The target is a TRAM domain-containing protein from Haloferax.

Target sequence: MSQIASKNSPDTFTIVNEVNDHGAATLRGDNGSTYHVTSYENSSFRDYLANHHAGDRVRMDIVRAGVRANVWRVSALYPGADE

Starting nanobody (both chains numbered sequentially): QVQLQESGGGLVQAGGSLRLSCAASGSLSDDDVAGWYRQAPGKQREFVAISYREQTGYAGSVKGRFTISRDNAKNTVYLQMNSLEPEDTAVYYCNVNQGDNEYWGQGTQVTVSA

A model of the two together, with the target as the first chain:
């Protein structure tokens, strides 16, 4: 099972770099790994994430979007779970 | 294909409450992403609330005061706004993402007087 696969509970991420004008953001997982988000299942997911600031925690599912790059796509949100 | 129509806006004094409704012309399901946005004069449209798969989320400035809800049987999304402040004055827009399609309403004016 890939470590990027969804679990029974959604992963929680800390925002390192806020969503910029191109939709890109940088997240940190609980294990200290860094994830670069560049795409979203829909515009509402991007808008929700963009309403967060560096240091905020957000629960969501991400899937790898690049073959060789550390780039990720937001595939689900858990808004009620992010504090 | 889907048309959204907001209603329930108006003039209210600070501390008051309003309930906005957004009627959709088509069927809504839990997998559809429903939300509310607002735009004050001279400012960019900003996120207010999201409803997705029975979960809800809010902008920090409205958390605890605003509640989004939906009734899929009536194809309607609601925004209950309590403890209104003058800074909440804006045109409020309903938004629905349904598959690859995004729909916006025409907006309803909310004005909060001191």
């Amino acid at each position: 099972m890939s470590q990027i696969a969804s679990k029974n509970s959604p992963d929680t991420f800390t925002i390192v770099n806020e969503v910029n004008d191109h939709g890109a953001a940088t997240l940190r997982g609980d294990n200290g790994s860094t994830y670069h988000v560049t795409s979203y299942e829909n515009s509402s997911f991007r808008d929700y994430l963009a309403n967060h600031h560096a240091g905020d925690r957000v629960r969501m599912d991400i899937v790898r979007a690049g073959v060789r790059a550390n780039v990720w796509r937001v595939s689900a949100l858990y808004p009620g779970a992010d504090e | 294909q889907v048309q959204l129509q907001e209603s329930g806006g108006g003039l209210v004094q600070a501390g008051g409450s309003l309930r906005l409704s957004c009627a959709a012309s088509g069927s809504l399901s839990d997998d559809d992403v429903a939300g509310w946005y607002r735009q004050a004069p001279g400012k960019q449209r900003e996120f207010v609330a999201i409803s997705y798969r029975e979960q809800t989320g809010y902008a920090g400035s409205v958390k605890g005061r605003f509640t989004i809800s939906r009734d899929n049987a009536k194809n309607t999304v609601y925004l209950q706004m309590n403890s209104l402040e003058p800074e909440d004055t804006a045109v409020y827009y309903c938004n629905v993402n349904q598959g690859d399609n995004e729909y916006w309403g025409q907006g309803t004016q909310v004005t909060v007087s001191a």

Every structure and outcome here reflects a model's prediction of the interface rather than an experiment.

## Design 1

Problem: What does I50T do in CDR2 of the starting nanobody, the first template?

Solution: It is predicted to diminish binding sharply. I50 rests against target Y48 and P79, whereas the mutant cannot be placed reliably. Threonine is probably too small and polar for this hydrophobic patch.

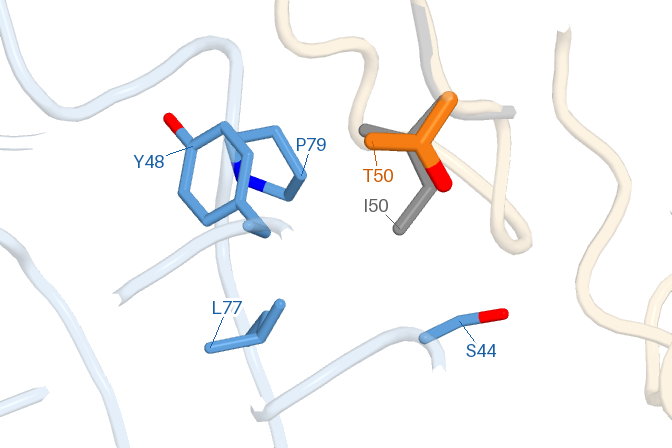
I50T overlaid on the template's pose, with the old side chain gray, the new one orange, and target S44, Y48, L77 and P79 blue. Only one of the repeated predictions is pictured each time, with dashes for its possible hydrogen bonds; only those that persist from model to model count as bonds in the text.

## Design 2

Problem: How does N97Q fare in CDR3?

Solution: The calculation disfavors it. N97 hydrogen-bonds to target S43 and S44 at the start of a helix. The longer glutamine keeps these bonds and adds target N42, while binder V33 loses target S44. The contacts do not clearly explain the decline.

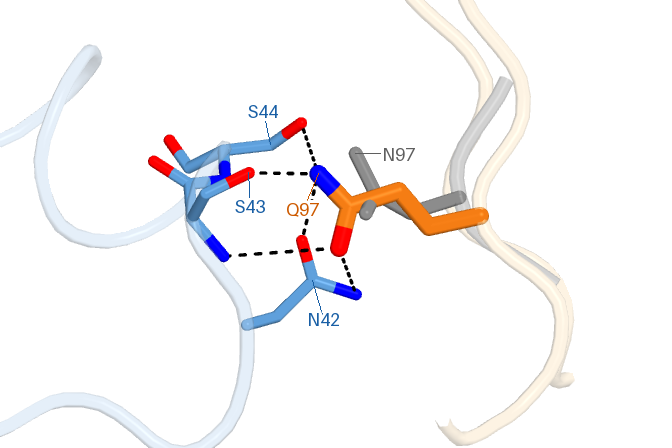
N97Q beside target N42, S43 and S44.

## Design 3

Problem: What about Y58F in CDR2 with N97S?

Solution: This is a poorer predicted binder. Position 58 stays peripheral, while the short serine only grazes target N42. Losing the hydrogen bonds to target S43 and S44 is a plausible cause.

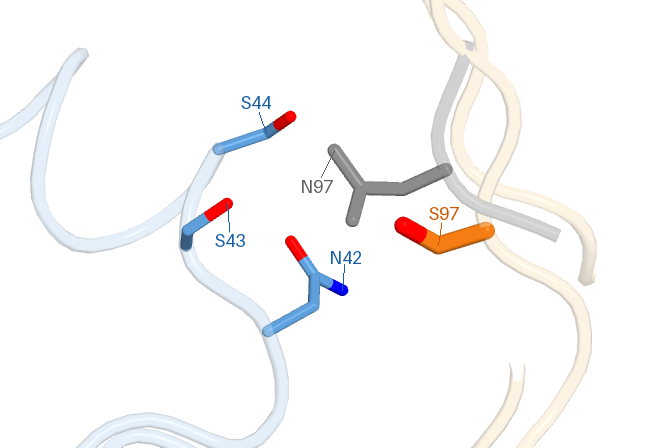
N97S with target N42, S43 and S44.

## Design 4

Problem: What follows from Y52R in CDR2 and N95D in CDR3?

Solution: Predicted binding falls steeply. In the template, Y52 lies against target F45 and N95 hydrogen-bonds to target S44. With both charged, the model finds no dependable arrangement, and either mutation could be responsible.

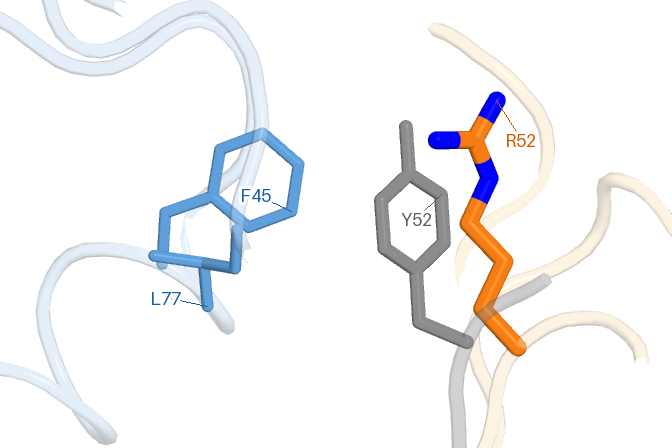
Y52R near target F45 and L77.

## Design 5

Problem: How do T56E in CDR2 and N97P compare with the template?

Solution: The pair is disfavored by the calculation. Position 56 loses its backbone hydrogen bond to target G80. Proline still touches target N42 but has no polar side chain for S43 and S44. Both losses may contribute.

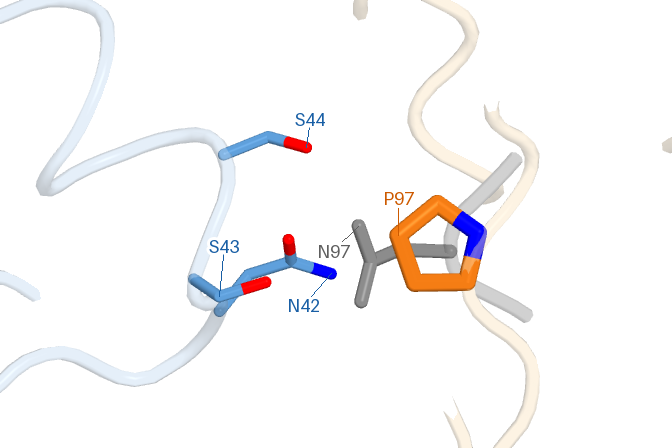
N97P alongside target N42, S43 and S44.

## Design 6

Problem: What happens when Y58F accompanies N97D?

Solution: The pair is predicted to boost binding and becomes the template. F58, like the tyrosine, just brushes target N51. D97 hydrogen-bonds to target N42, S43 and S44, including the serines' backbone. A carboxylate suits the exposed backbone NH groups where a helix begins, which may explain the gain.

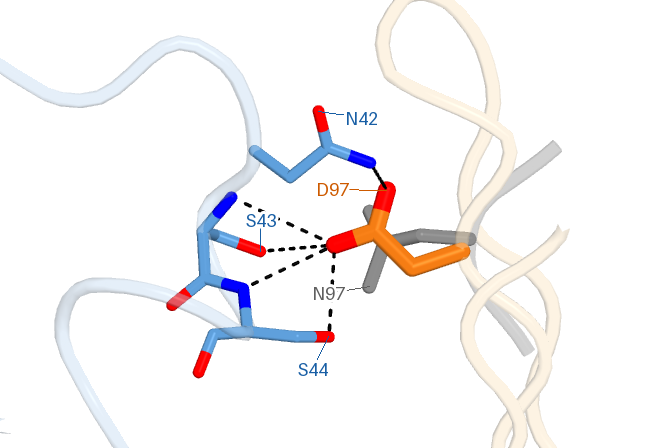
N97D with target N42, S43 and S44.

## Design 7

Problem: What is the effect of I50L with N101D in CDR3?

Solution: The result is a better predicted binder, and both mutations carry forward. L50 keeps target Y48 but releases P79. Binder G60 gains a backbone hydrogen bond to target N51, while binder T56 loses its bond to target G80. Position 101 has no consistent contact either way, and neither mutation can be credited alone.

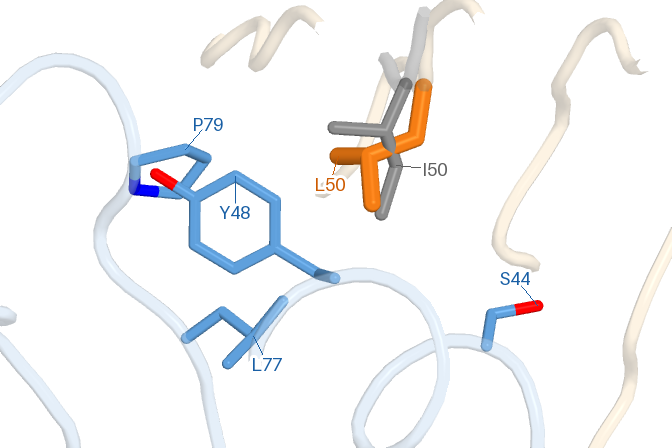
I50L among target S44, Y48, L77 and P79.

## Design 8

Problem: How does the template respond to V33M in CDR1 plus N95S?

Solution: The calculation strongly disfavors this design. V33 sits against target S44, which N95 now touches only lightly, and the mutant's placement is uncertain. Methionine might crowd the site, or serine might leave a gap.

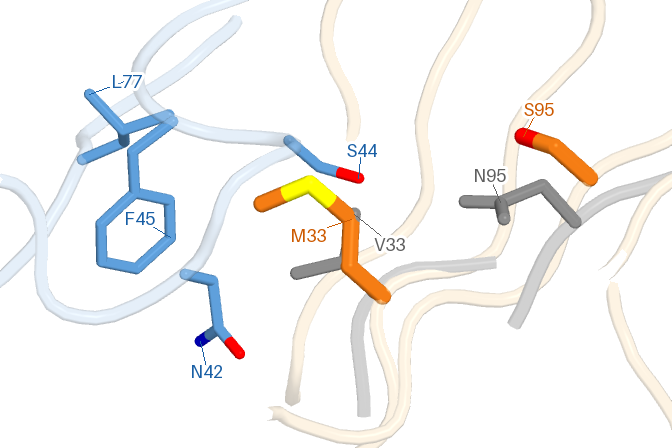
V33M and N95S near target N42, S44, F45 and L77.

## Design 9

Problem: What comes of G57N and F58A in CDR2?

Solution: They give a much poorer predicted binder, with no trustworthy pose. G57 merely skims target Y48 and P79, and F58 skims Y48 and N51. Such light contacts explain little, though glycine's flexibility or the aromatic ring may support the loop's shape.

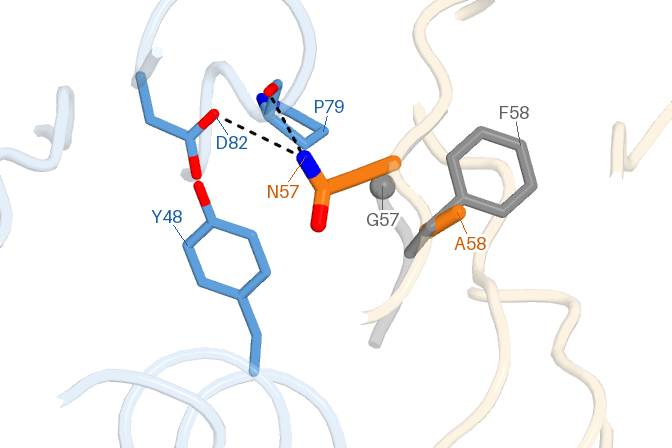
G57N and F58A with target Y48, P79 and D82.

## Design 10

Problem: What does G99A do in CDR3?

Solution: It is predicted to diminish binding greatly. G99 grazes target E41 and N42. Alanine gains a backbone hydrogen bond to N42, but binder D97 loses its bonds to that residue and its packing against target S44. Glycine probably permits the turn that positions D97.

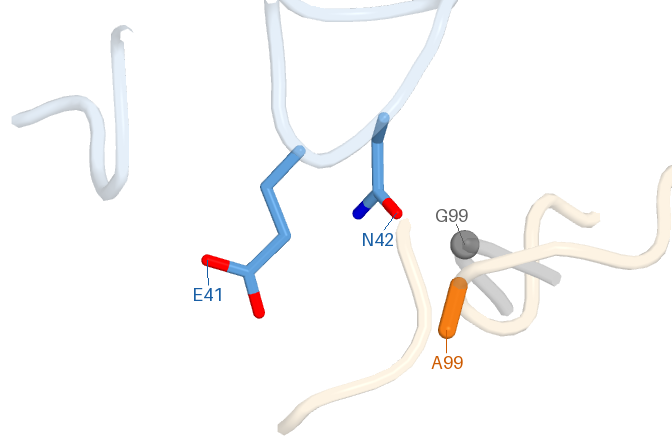
G99A beside target E41 and N42.

## Design 11

Problem: How does L50K fare?

Solution: It is heavily disfavored by the calculation. Leucine nestles against target Y48, while the lysine variant has no reliable placement. Burying a charge there is probably costly, and threonine's result also suggests a hydrophobic preference.

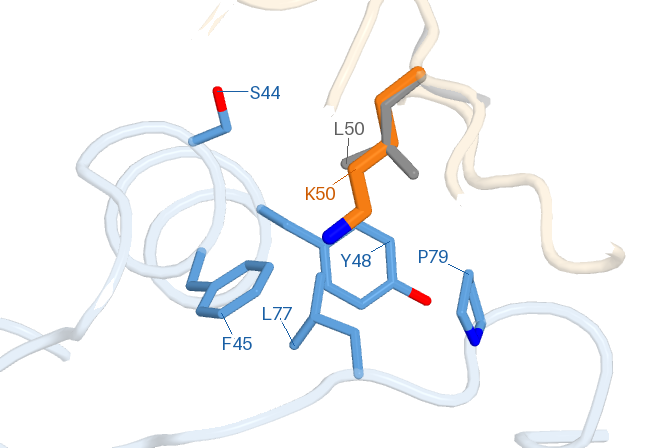
L50K overlaid on the template's pose, with target S44, F45, Y48, L77 and P79.

## Design 12

Problem: What if L50I and D97N restore two starting residues?

Solution: Predicted binding drops substantially. I50 regains target P79, and binder T56 and N95 recover hydrogen bonds to target G80 and S44. However, N97 hydrogen-bonds only to S44. The recovered contacts apparently cannot replace the aspartate's network, although isoleucine may share the blame.

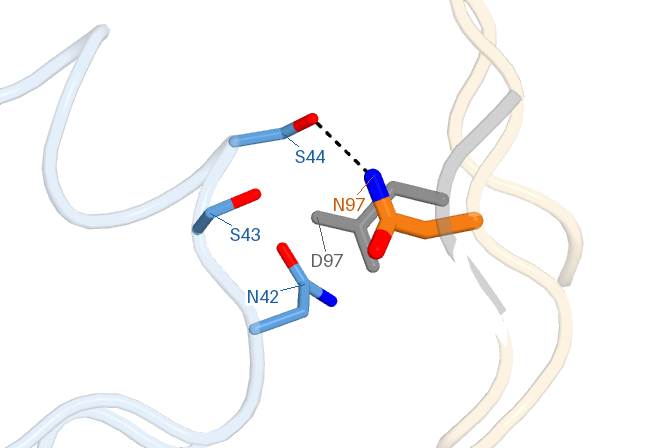
D97N near target N42, S43 and S44.

## Design 13

Problem: What happens when V33P joins D97N?

Solution: The calculation disfavors the combination. P33 touches target F45 as well as S44. N97 bonds to target S43 and S44 but loses the hydrogen bonds to their backbone and to N42, and binder G60 releases target N51. The thinner network at 97 is again a likely contributor.

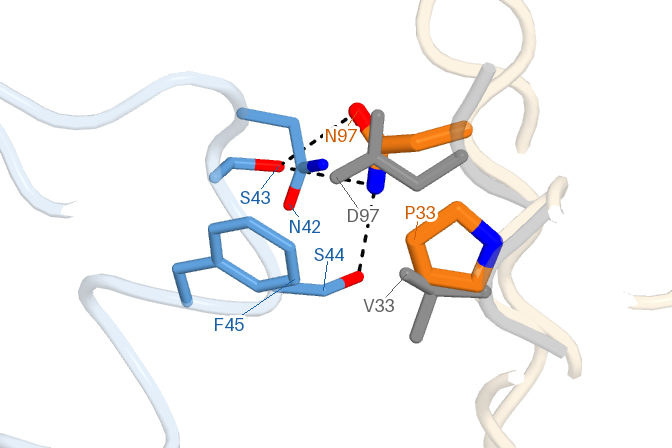
D97N and V33P with target N42, S43, S44 and F45.

## Design 14

Problem: What results from T56L with Q98H in CDR3?

Solution: This is a far poorer predicted binder, and its pose is unresolved. T56 only brushes target P79 and G80, as Q98 does target N42, so these contacts leave the drop unexplained.

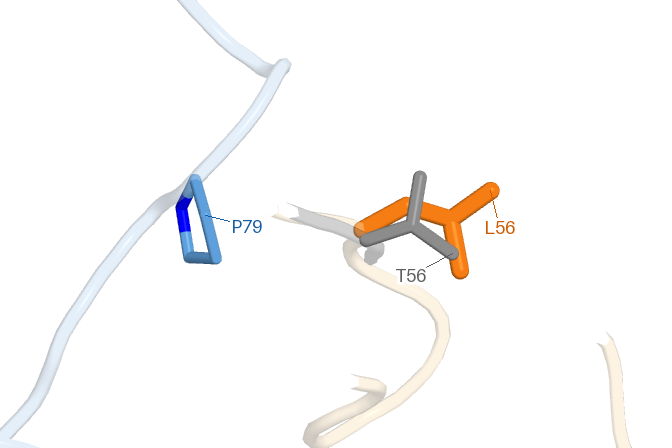
T56L beside target P79.

## Design 15

Problem: What does the reversal F58Y do alone?

Solution: Predicted binding is essentially unchanged, and the template keeps F58. Either ring makes glancing contact with target Y48 and N51. The hydroxyl seems unimportant, which points to N97D as the source of the gain in design 6.

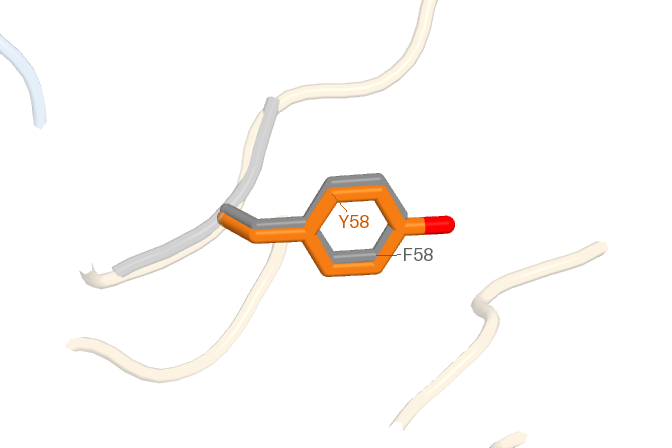
F58Y, with no target residue close enough to be drawn.

## Design 16

Problem: How does Q55F in CDR2 compare?

Solution: It is favored by the calculation and enters the template. Q55 lies against target Y78 and P79 and hydrogen-bonds to the backbone of G80. Phenylalanine gives up that bond but keeps the packing, probably matching the tyrosine and proline rings better.

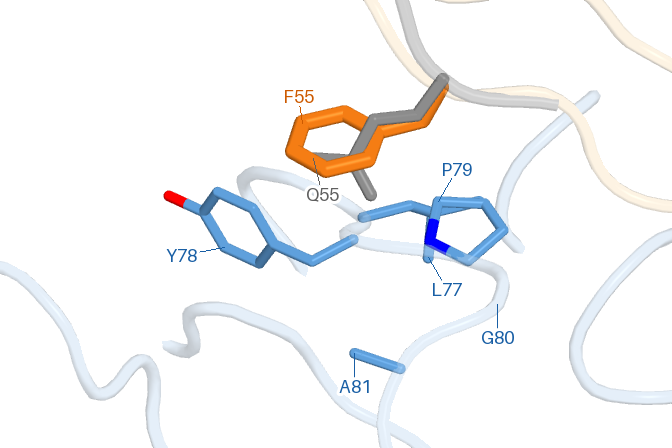
Q55F with target L77, Y78, P79, G80 and A81.

## Design 17

Problem: What about A59F in CDR2 together with Q98Y?

Solution: They are predicted to diminish binding severely, leaving no credible pose. A59 and Q98 lightly touch target N51 and N42, respectively. Either bulky ring might crowd the interface edge, but their effects cannot be separated.

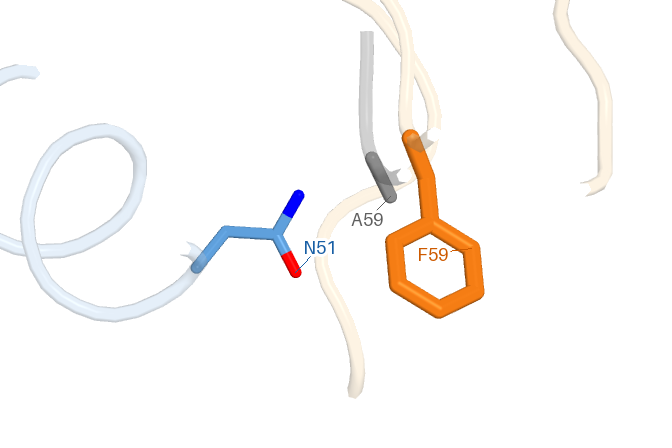
A59F near target N51.

## What the target wants

Design 16 is the best overall, a far better predicted binder than the start, with a confidently modelled interface. It carries I50L, Q55F, Y58F, N97D and N101D.

Final sequence: QVQLQESGGGLVQAGGSLRLSCAASGSLSDDDVAGWYRQAPGKQREFVALSYREFTGFAGSVKGRFTISRDNAKNTVYLQMNSLEPEDTAVYYCNVDQGDDEYWGQGTQVTVSA

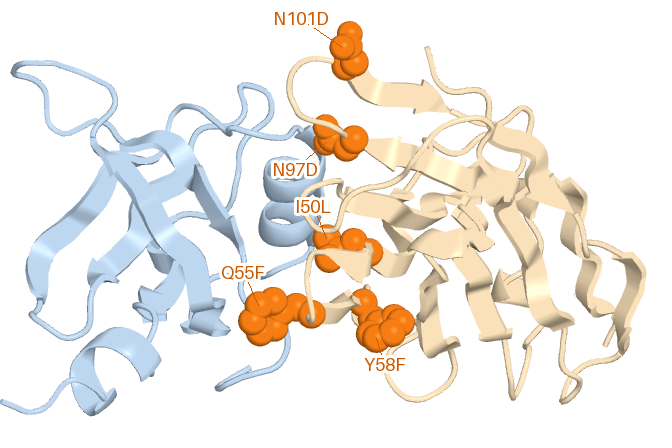
The final complex, with the target pale blue, the binder pale orange and side chains that differ from the start as orange spheres.

The predictions favor aspartate at binder position 97, hydrogen-bonding to target N42, S43 and S44, with glycine nearby at 99. They also favor hydrophobic side chains in CDR2: L50 against target Y48 and F55 against target Y78 and P79. Either phenylalanine or tyrosine serves at 58.

In the modelled interface, binder V33 meets target S44, and Y52 meets target F45 and L77. Framework F47 lies against target Y48 and N51, while binder Y37, G60 and E102 hydrogen-bond to target D47, N51 and S43, respectively. None of these positions is tested alone.

The calculations argue against polar or charged residues at 50, replacing D97, and adding a side chain at 99. Paired mutations also suggest caution with charges at 52 and 95, and with extra bulk at 33, 56, 57, 59 and 98.